User: The target is a DUF1801 domain-containing protein from Bacteroidota.

Target sequence: MHRDAIDHYFLSQPEPNKSCLLALRDLVLAAHNDITLTWKYRMPVFCFNGKMLCYLWTDKKDHSPYLGLVDGAQIKHPALERGSRARMSIIRIDPTANLPVKEIRALMALALLLRTKKAVKKRGTRK

Starting minibinder: NNENEFEFESEEEMEELRKRMEKLAAQALKYKKTDPEKYEENMEELEDLKEFYHADVALEYLLAVEEAQ

Folding the sequences together gives this model.
């Protein structure tokens, strides 16, 4: 059961990161009923239809929280940073400021759209 | 001028790390269906690298190995 490891990760974070990461977790889960939170690769990952959709982490150098989108390179958004990542992009969060809730919701909607468009596309057209 | 040499030294360290991750991913793929113990050893080492340096890049290798046929 991964629940204890997930709880430990979030509850062991120092403030202000702890409150920020808990709020980010809740925003991600609220984006779709079928998003599940699990413990994988020793980190909190969020899956949609059995595949990893996004994750939460902290920058190694400055410890700032961020949300990573697995398909983020396919999303054009000024808040996303690709860097040296081939597929993923991240949005960095200032844990001392108000959460950018509207931007996070928009990014989550775009990430979910990519996953649902793939499913619809595969079924084809009526003819 | 010195900016290029500074980035060259950092680029060498980044390239060595990237080559190590790439090698671990290739080995994990080789063992994925043939040797579960060696598969896990390579995946665990990739997970260790995630903790030390560039988490997102290491995660891309981990995910690519898991998604491979």
């Amino acid at each position: 059961m991964h629940r204890d490891a997930i709880d430990h990760y979030f509850l062991s974070q120092p403030e202000p990161n702890k409150s920020c990461l808990l709020a980010l977790r809740d925003l991600v889960l609220a984006a779709h009923n079928d998003i599940t939170l699990t413990w994988k690769y020793r980190m909190p990952v969020f899956c949609f239809n059995g595949k990893m959709l996004c994750y939460l982490w902290t920058d190694k150098k400055d410890h700032s929280p961020y949300l990573g989108l697995v398909d983020g390179a396919q999303i054009k958004h000024p808040a996303l940073e690709r860097g040296s990542r081939a597929r993923m992009s991240i949005i960095r969060i200032d844990p001392t400021a108000n959460l950018p809730v509207k931007e996070i919701r928009a990014l989550m909607a775009l990430a979910l759209l990519l996953r649902t468009k793939k499913a619809v596309k595969k079924r084809g057209t009526r003819k | 001028n010195n900016e290029n040499e500074f980035e060259f030294e950092s680029e060498e360290e980044m390239e060595e790390l990237r080559k190590r991750m790439e090698k671990l991913a290739a080995q994990a793929l080789k063992y994925k269906k043939t040797d579960p113990e060696k598969y896990e050893e390579n995946m665990e080492e990739l997970e260790d690298l995630k903790e030390f340096y560039h988490a997102d890049v290491a995660l891309e290798y981990l995910l690519a190995v898991e998604e491979a046929q």

All structures and effects on binding here come from computation, not from experiment. What does E51->P + F52->Y + D56->P do to the binder?

Model: Predicted binding is greatly reduced, and no reliable bound structure emerges. In the starting design, the backbone of E51 in helix 2 hydrogen-bonds to target K60, while D56 in helix 3 bonds to target Y55, Y66 and R85. Prolines could distort both helices, and one removes that aspartate, but the three effects cannot be separated.

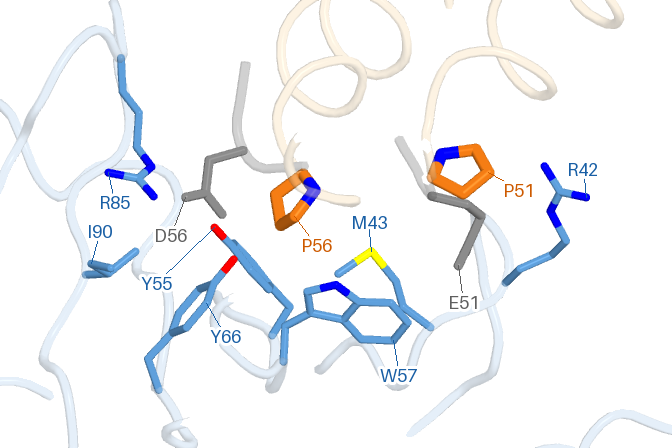
D56->P and E51->P, with old side chains gray, new ones orange, and target residues including Y55, W57, Y66 and R85 blue. Only one of the repeated predictions is pictured each time, with dashes for its possible hydrogen bonds; some don't hold up in repeat predictions, and the text doesn't count them.

User: How does F52->Y + L62->Q + E66->R fare?

Model: This variant also has sharply reduced predicted binding. In helix 3, Q62 still rests against target Y41, but R66 loses the glutamate's salt bridge to target K40 and its hydrogen bond to Y41. Placing a positive charge near a lysine plausibly contributes, though that change is not tested alone.

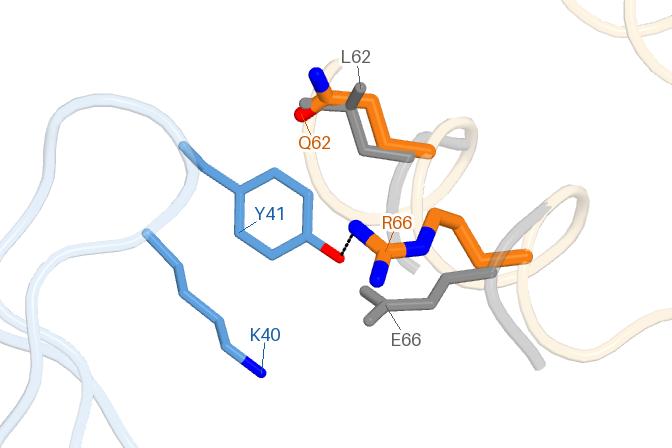
E66->R and L62->Q beside target K40 and Y41.

User: What about Y39->K in helix 2?

Model: Predicted binding is essentially unchanged. Neither side chain makes a lasting contact with the target, which probably explains why a charge can replace a ring here. The starting sequence remains the working design.

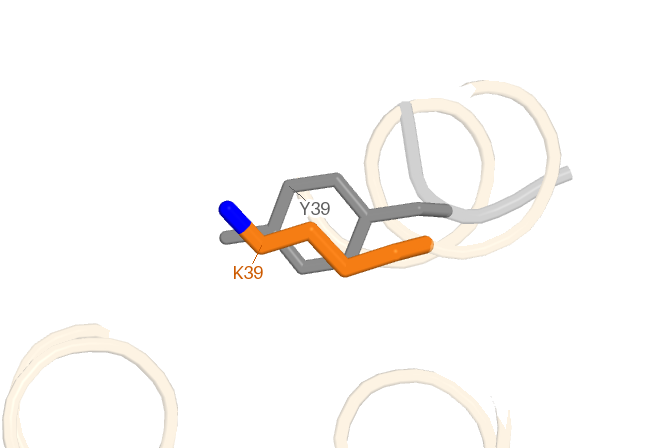
Y39->K, with no target residue near enough to show.

User: And E51->W?

Model: It reduces predicted binding. The tryptophan keeps the backbone hydrogen bond to target K60 and adds packing against target W57, so the contacts do not explain the loss. An extra contact need not make a better design.

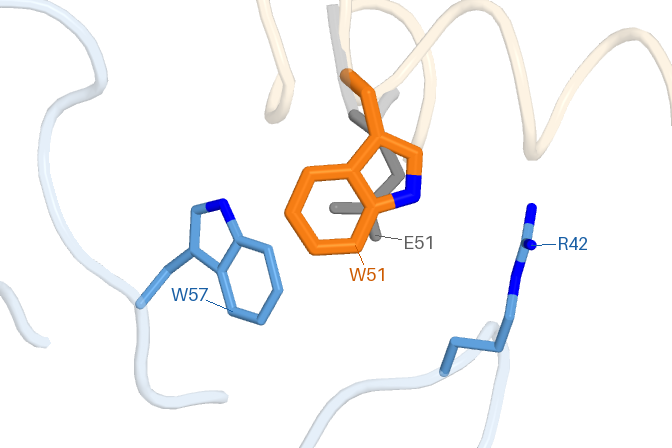
E51->W with target R42 and W57.

User: What happens with D56->K?

Model: Predicted binding is greatly reduced, and the binder's placement becomes uncertain. The aspartate hydrogen-bonds to target Y55 and Y66 and forms a salt bridge with target R85. Lysine's charged amine cannot accept those hydrogen bonds and would likely repel the arginine.

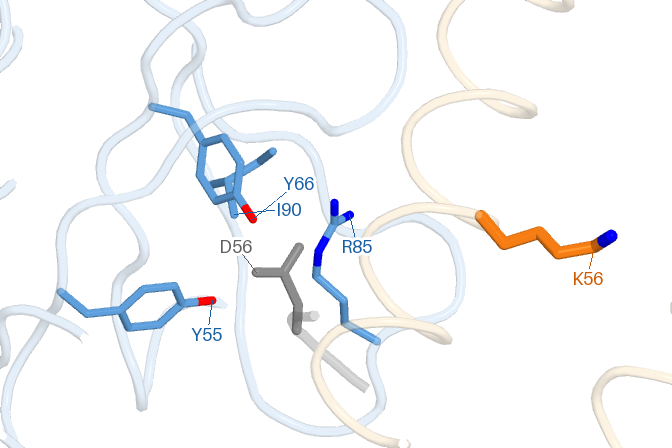
D56->K overlaid on the working design's pose, near target Y55, Y66 and R85.

User: What does L59->A do in helix 3?

Model: The result is a large reduction in predicted binding, with no dependable bound arrangement. L59 nestles among target Y41, M43, M52, Y55 and M88, a hydrophobic patch of rings and methionines. Alanine's lone methyl group probably leaves much of that space empty.

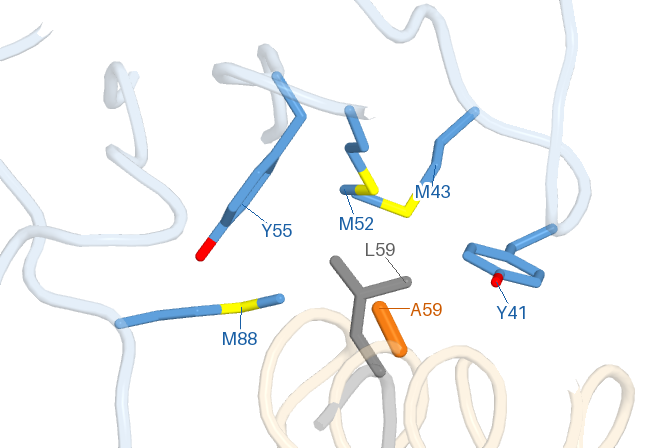
L59->A amid target Y41, M43, M52, Y55 and M88.

User: How about D56->Q?

Model: Predicted binding is again strongly reduced, and the complex cannot be modelled with confidence. Glutamine can form hydrogen bonds, but it is longer than aspartate and has no charge to pair with target R85. Polarity alone therefore seems insufficient beside that arginine and target Y55 and Y66.

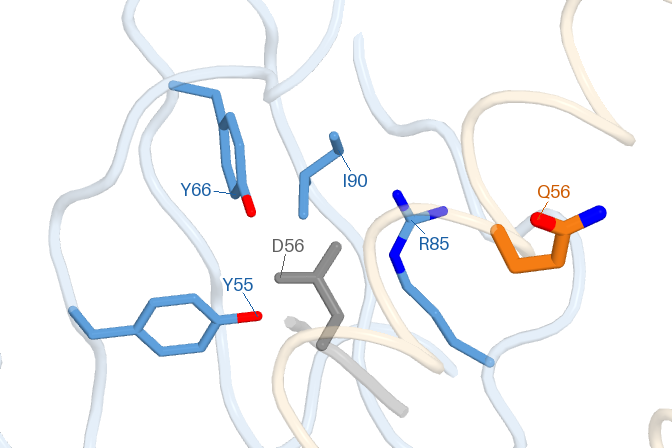
D56->Q superimposed on the working design's pose, with target Y55, Y66 and R85.

User: What follows from Y53->A, in the loop between helices 2 and 3?

Model: It leaves predicted binding about unchanged. Tyrosine only grazes target K60, as does alanine, so the ring appears to add little to the interface. The change is not kept.

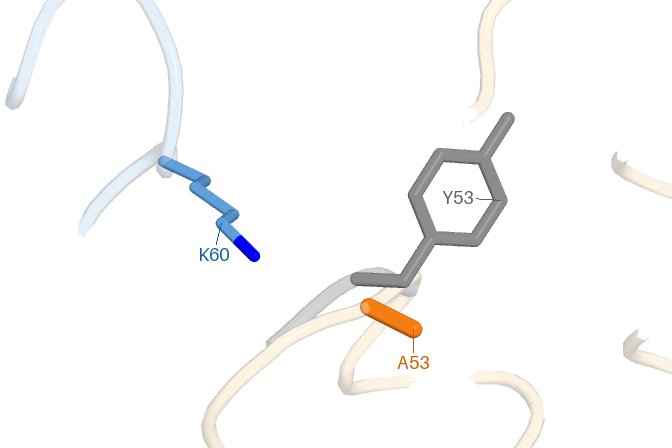
Y53->A next to target K60.

User: And the combination E44->Q + F52->M + L59->V?

Model: Predicted binding is heavily reduced, and the binder finds no clear position on the target. E44 in helix 2 gives up the charge behind its salt bridge to target R42, while binder F52 has only a glancing contact to lose. Valine is shorter than L59 and less suited to a helix, so it may underfill the hydrophobic patch. That fits the alanine result, but any of the three changes could contribute.

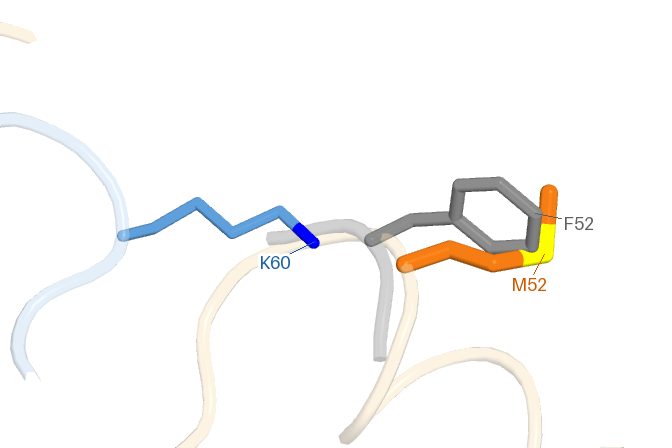
F52->M placed on the working design's pose, near target K60.

User: What does E47->I do in helix 2?

Model: It improves predicted binding. The glutamate lies against target Y41 and forms a salt bridge with target R42, whereas isoleucine packs against both. Nonpolar contact with the ring and the arginine's carbon chain may be worth more than that salt bridge, especially as binder E44 and D48 already pair with R42. This variant becomes the working design.

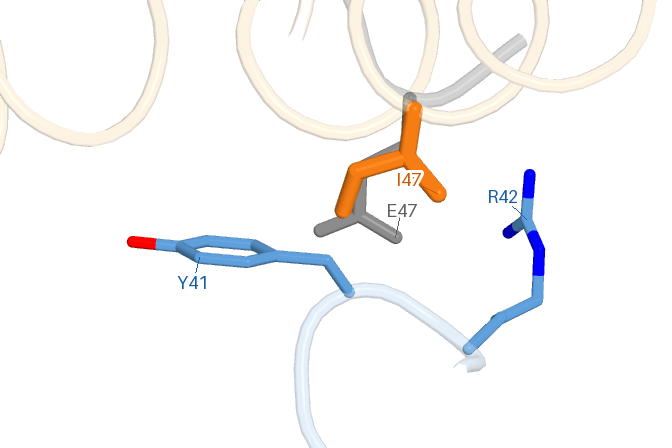
E47->I alongside target Y41 and R42.

User: On that background, what about E51->D + L63->Q + E66->R?

Model: Predicted binding is greatly reduced, with no trustworthy model of the complex. L63 in helix 3 normally touches target M52, V70 and M88, a nonpolar surface that should suit glutamine poorly. E66->R again reverses the charge facing target K40, and E51->D shortens a residue whose backbone bonds to target K60. Their individual costs are unknown.

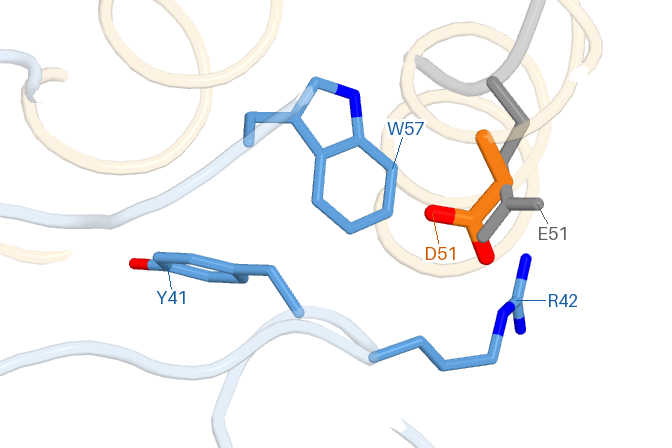
E51->D mapped onto the working design's pose, with target Y41, R42 and W57.

User: How does the loop change H54->D fare?

Model: Predicted binding is roughly unchanged. In the working design, H54 has no persistent partner on the target. Aspartate gains a hydrogen bond to target S84, but that brings no evident benefit, so the histidine stays.

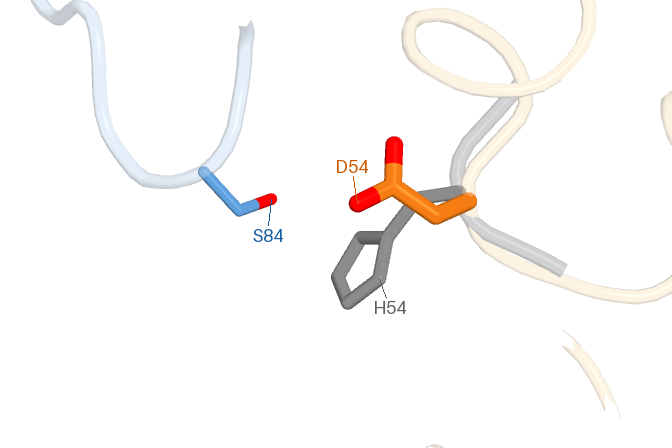
H54->D beside target S84.

User: What about K50->Y in helix 2?

Model: Predicted binding is improved. Lysine touches target Y41 and M43 and hydrogen-bonds to the Y41 backbone, while tyrosine lies against target M43 and W57. A broad aromatic ring plausibly covers the methionine and tryptophan better than a flexible, charged chain does. Nearby, binder H54 gains contact with W57, and the backbone bond to target K60 passes from binder E51 to F52. Y50 joins I47 in the working design.

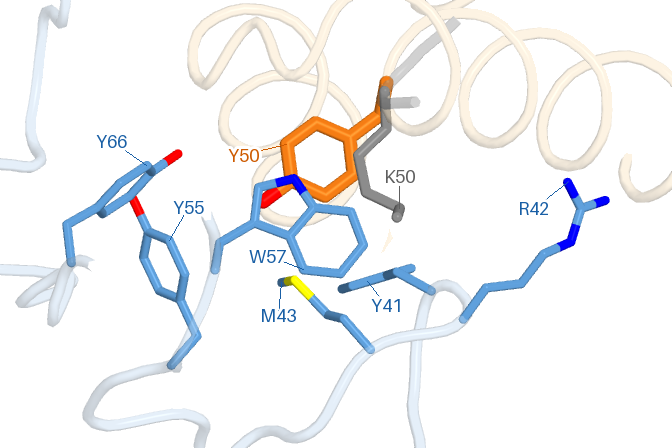
K50->Y among target residues including Y41, M43 and W57.

User: What is the effect of H54->D + D56->S + E66->D?

Model: Together they improve predicted binding. Binder position 54 leaves target W57, T58 and K60, and its new aspartate hydrogen-bonds to target Y66 and forms a salt bridge with target R85, despite sitting near the target's negative D59. S56 gives up the old aspartate's tyrosine contacts and salt bridge but hydrogen-bonds to R85. Binder D66 keeps the links to target K40 and Y41, and binder A55 now meets W57.

D54 seems to take over part of the role of D56, which could explain why losing that aspartate is tolerated here. Since H54->D alone makes little difference on an earlier background, no single change can be credited. All three enter the working design.

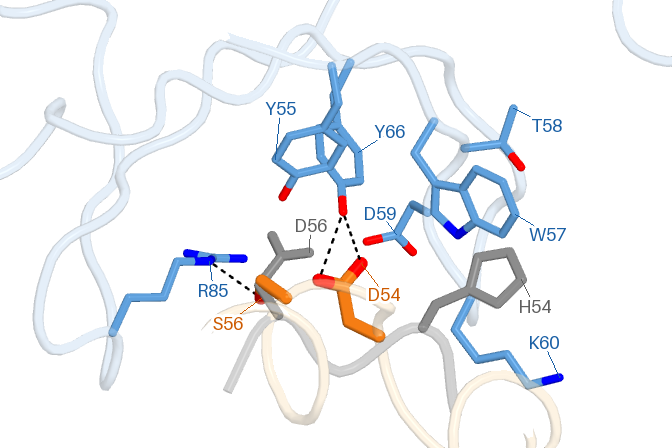
H54->D and D56->S with target residues including W57, D59, Y66 and R85.

User: What does F52->G do?

Model: Predicted binding is sharply reduced. The phenylalanine only brushes target K60, and glycine makes no stable contact, so the direct loss is small. However, binder D54 loses its salt bridge to target R85 and its packing against target Y66, and binder A55 parts from target W57. A flexible glycine at the end of helix 2 may loosen the neighbouring loop. F52 stays.

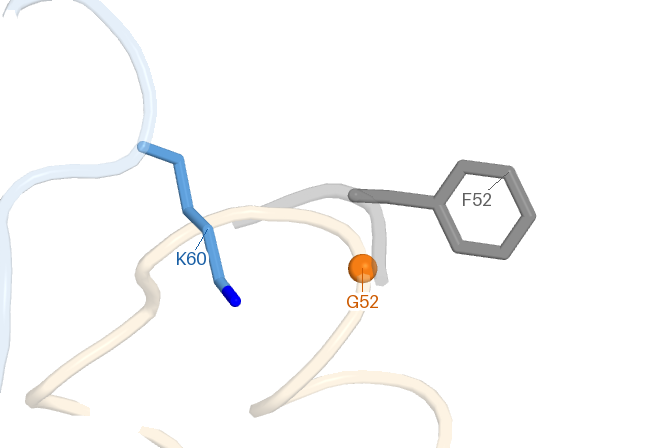
F52->G near target K60.

User: And L59->M?

Model: This change reduces predicted binding and is not kept. Methionine reaches the same target residues as leucine, Y41, M43, M52, Y55 and M88, so the contacts alone give no reason. Leucine's branched, less flexible shape may simply fit better.

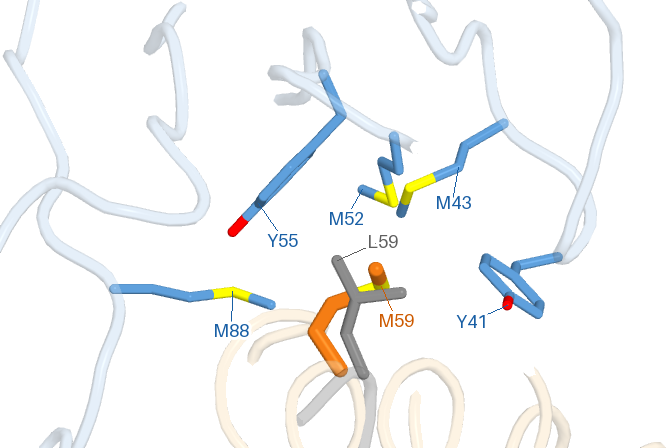
L59->M surrounded by target Y41, M43, M52, Y55 and M88.

User: Which design comes out best overall?

Model: It is the working design carrying E47->I + K50->Y + H54->D + D56->S + E66->D. Its predicted binding is greatly improved over the start, and its interface is modelled with confidence.

Final sequence: NNENEFEFESEEEMEELRKRMEKLAAQALKYKKTDPEKYEENMEELIDLYEFYDASVALEYLLAVDEAQ

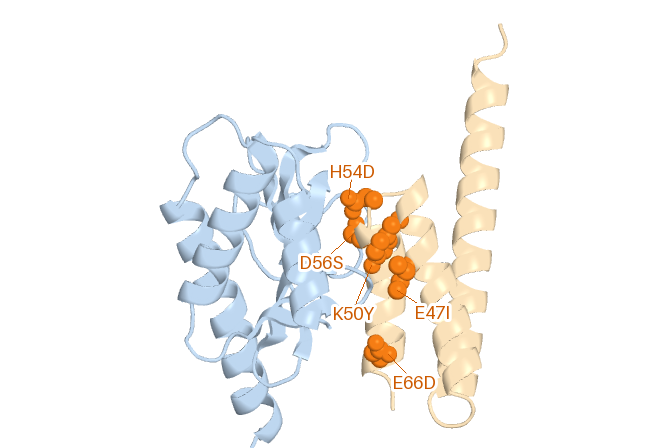
The whole final complex, with the target pale blue, the binder pale orange, and side chains that differ from the start as orange spheres.

User: What does this target want from a binder?

Model: The predictions favor a closely fitted hydrophobic centre. Leucine at binder position 59 suits the patch formed by target Y41, M43, M52, Y55 and M88, with binder L62 and L63 extending the coverage. On helix 2, they favor isoleucine at 47 against target Y41 and R42, and tyrosine at 50 against target M43 and W57.

Around that centre, they favor acidic groups facing the target's positive charges: binder E44 and D48 at target R42, D66 at K40, and E67 at R87. Target R85 and Y66 appear to want a nearby aspartate, supplied by binder D56 or by D54 alongside a small, polar S56. Binder E60 also hydrogen-bonds to the backbone of target A86, R87 and M88, though the roles of D48, E60 and E67 rest on modelled contacts alone.

The predictions disfavor alanine or methionine at binder position 59, lysine or glutamine in place of D56, tryptophan at 51, and glycine at 52, where even a residue with little target contact seems to support its neighbours. Helix prolines, glutamine at 62 or 63, and arginine at 66 also look unfavorable, although that evidence comes only from combined changes.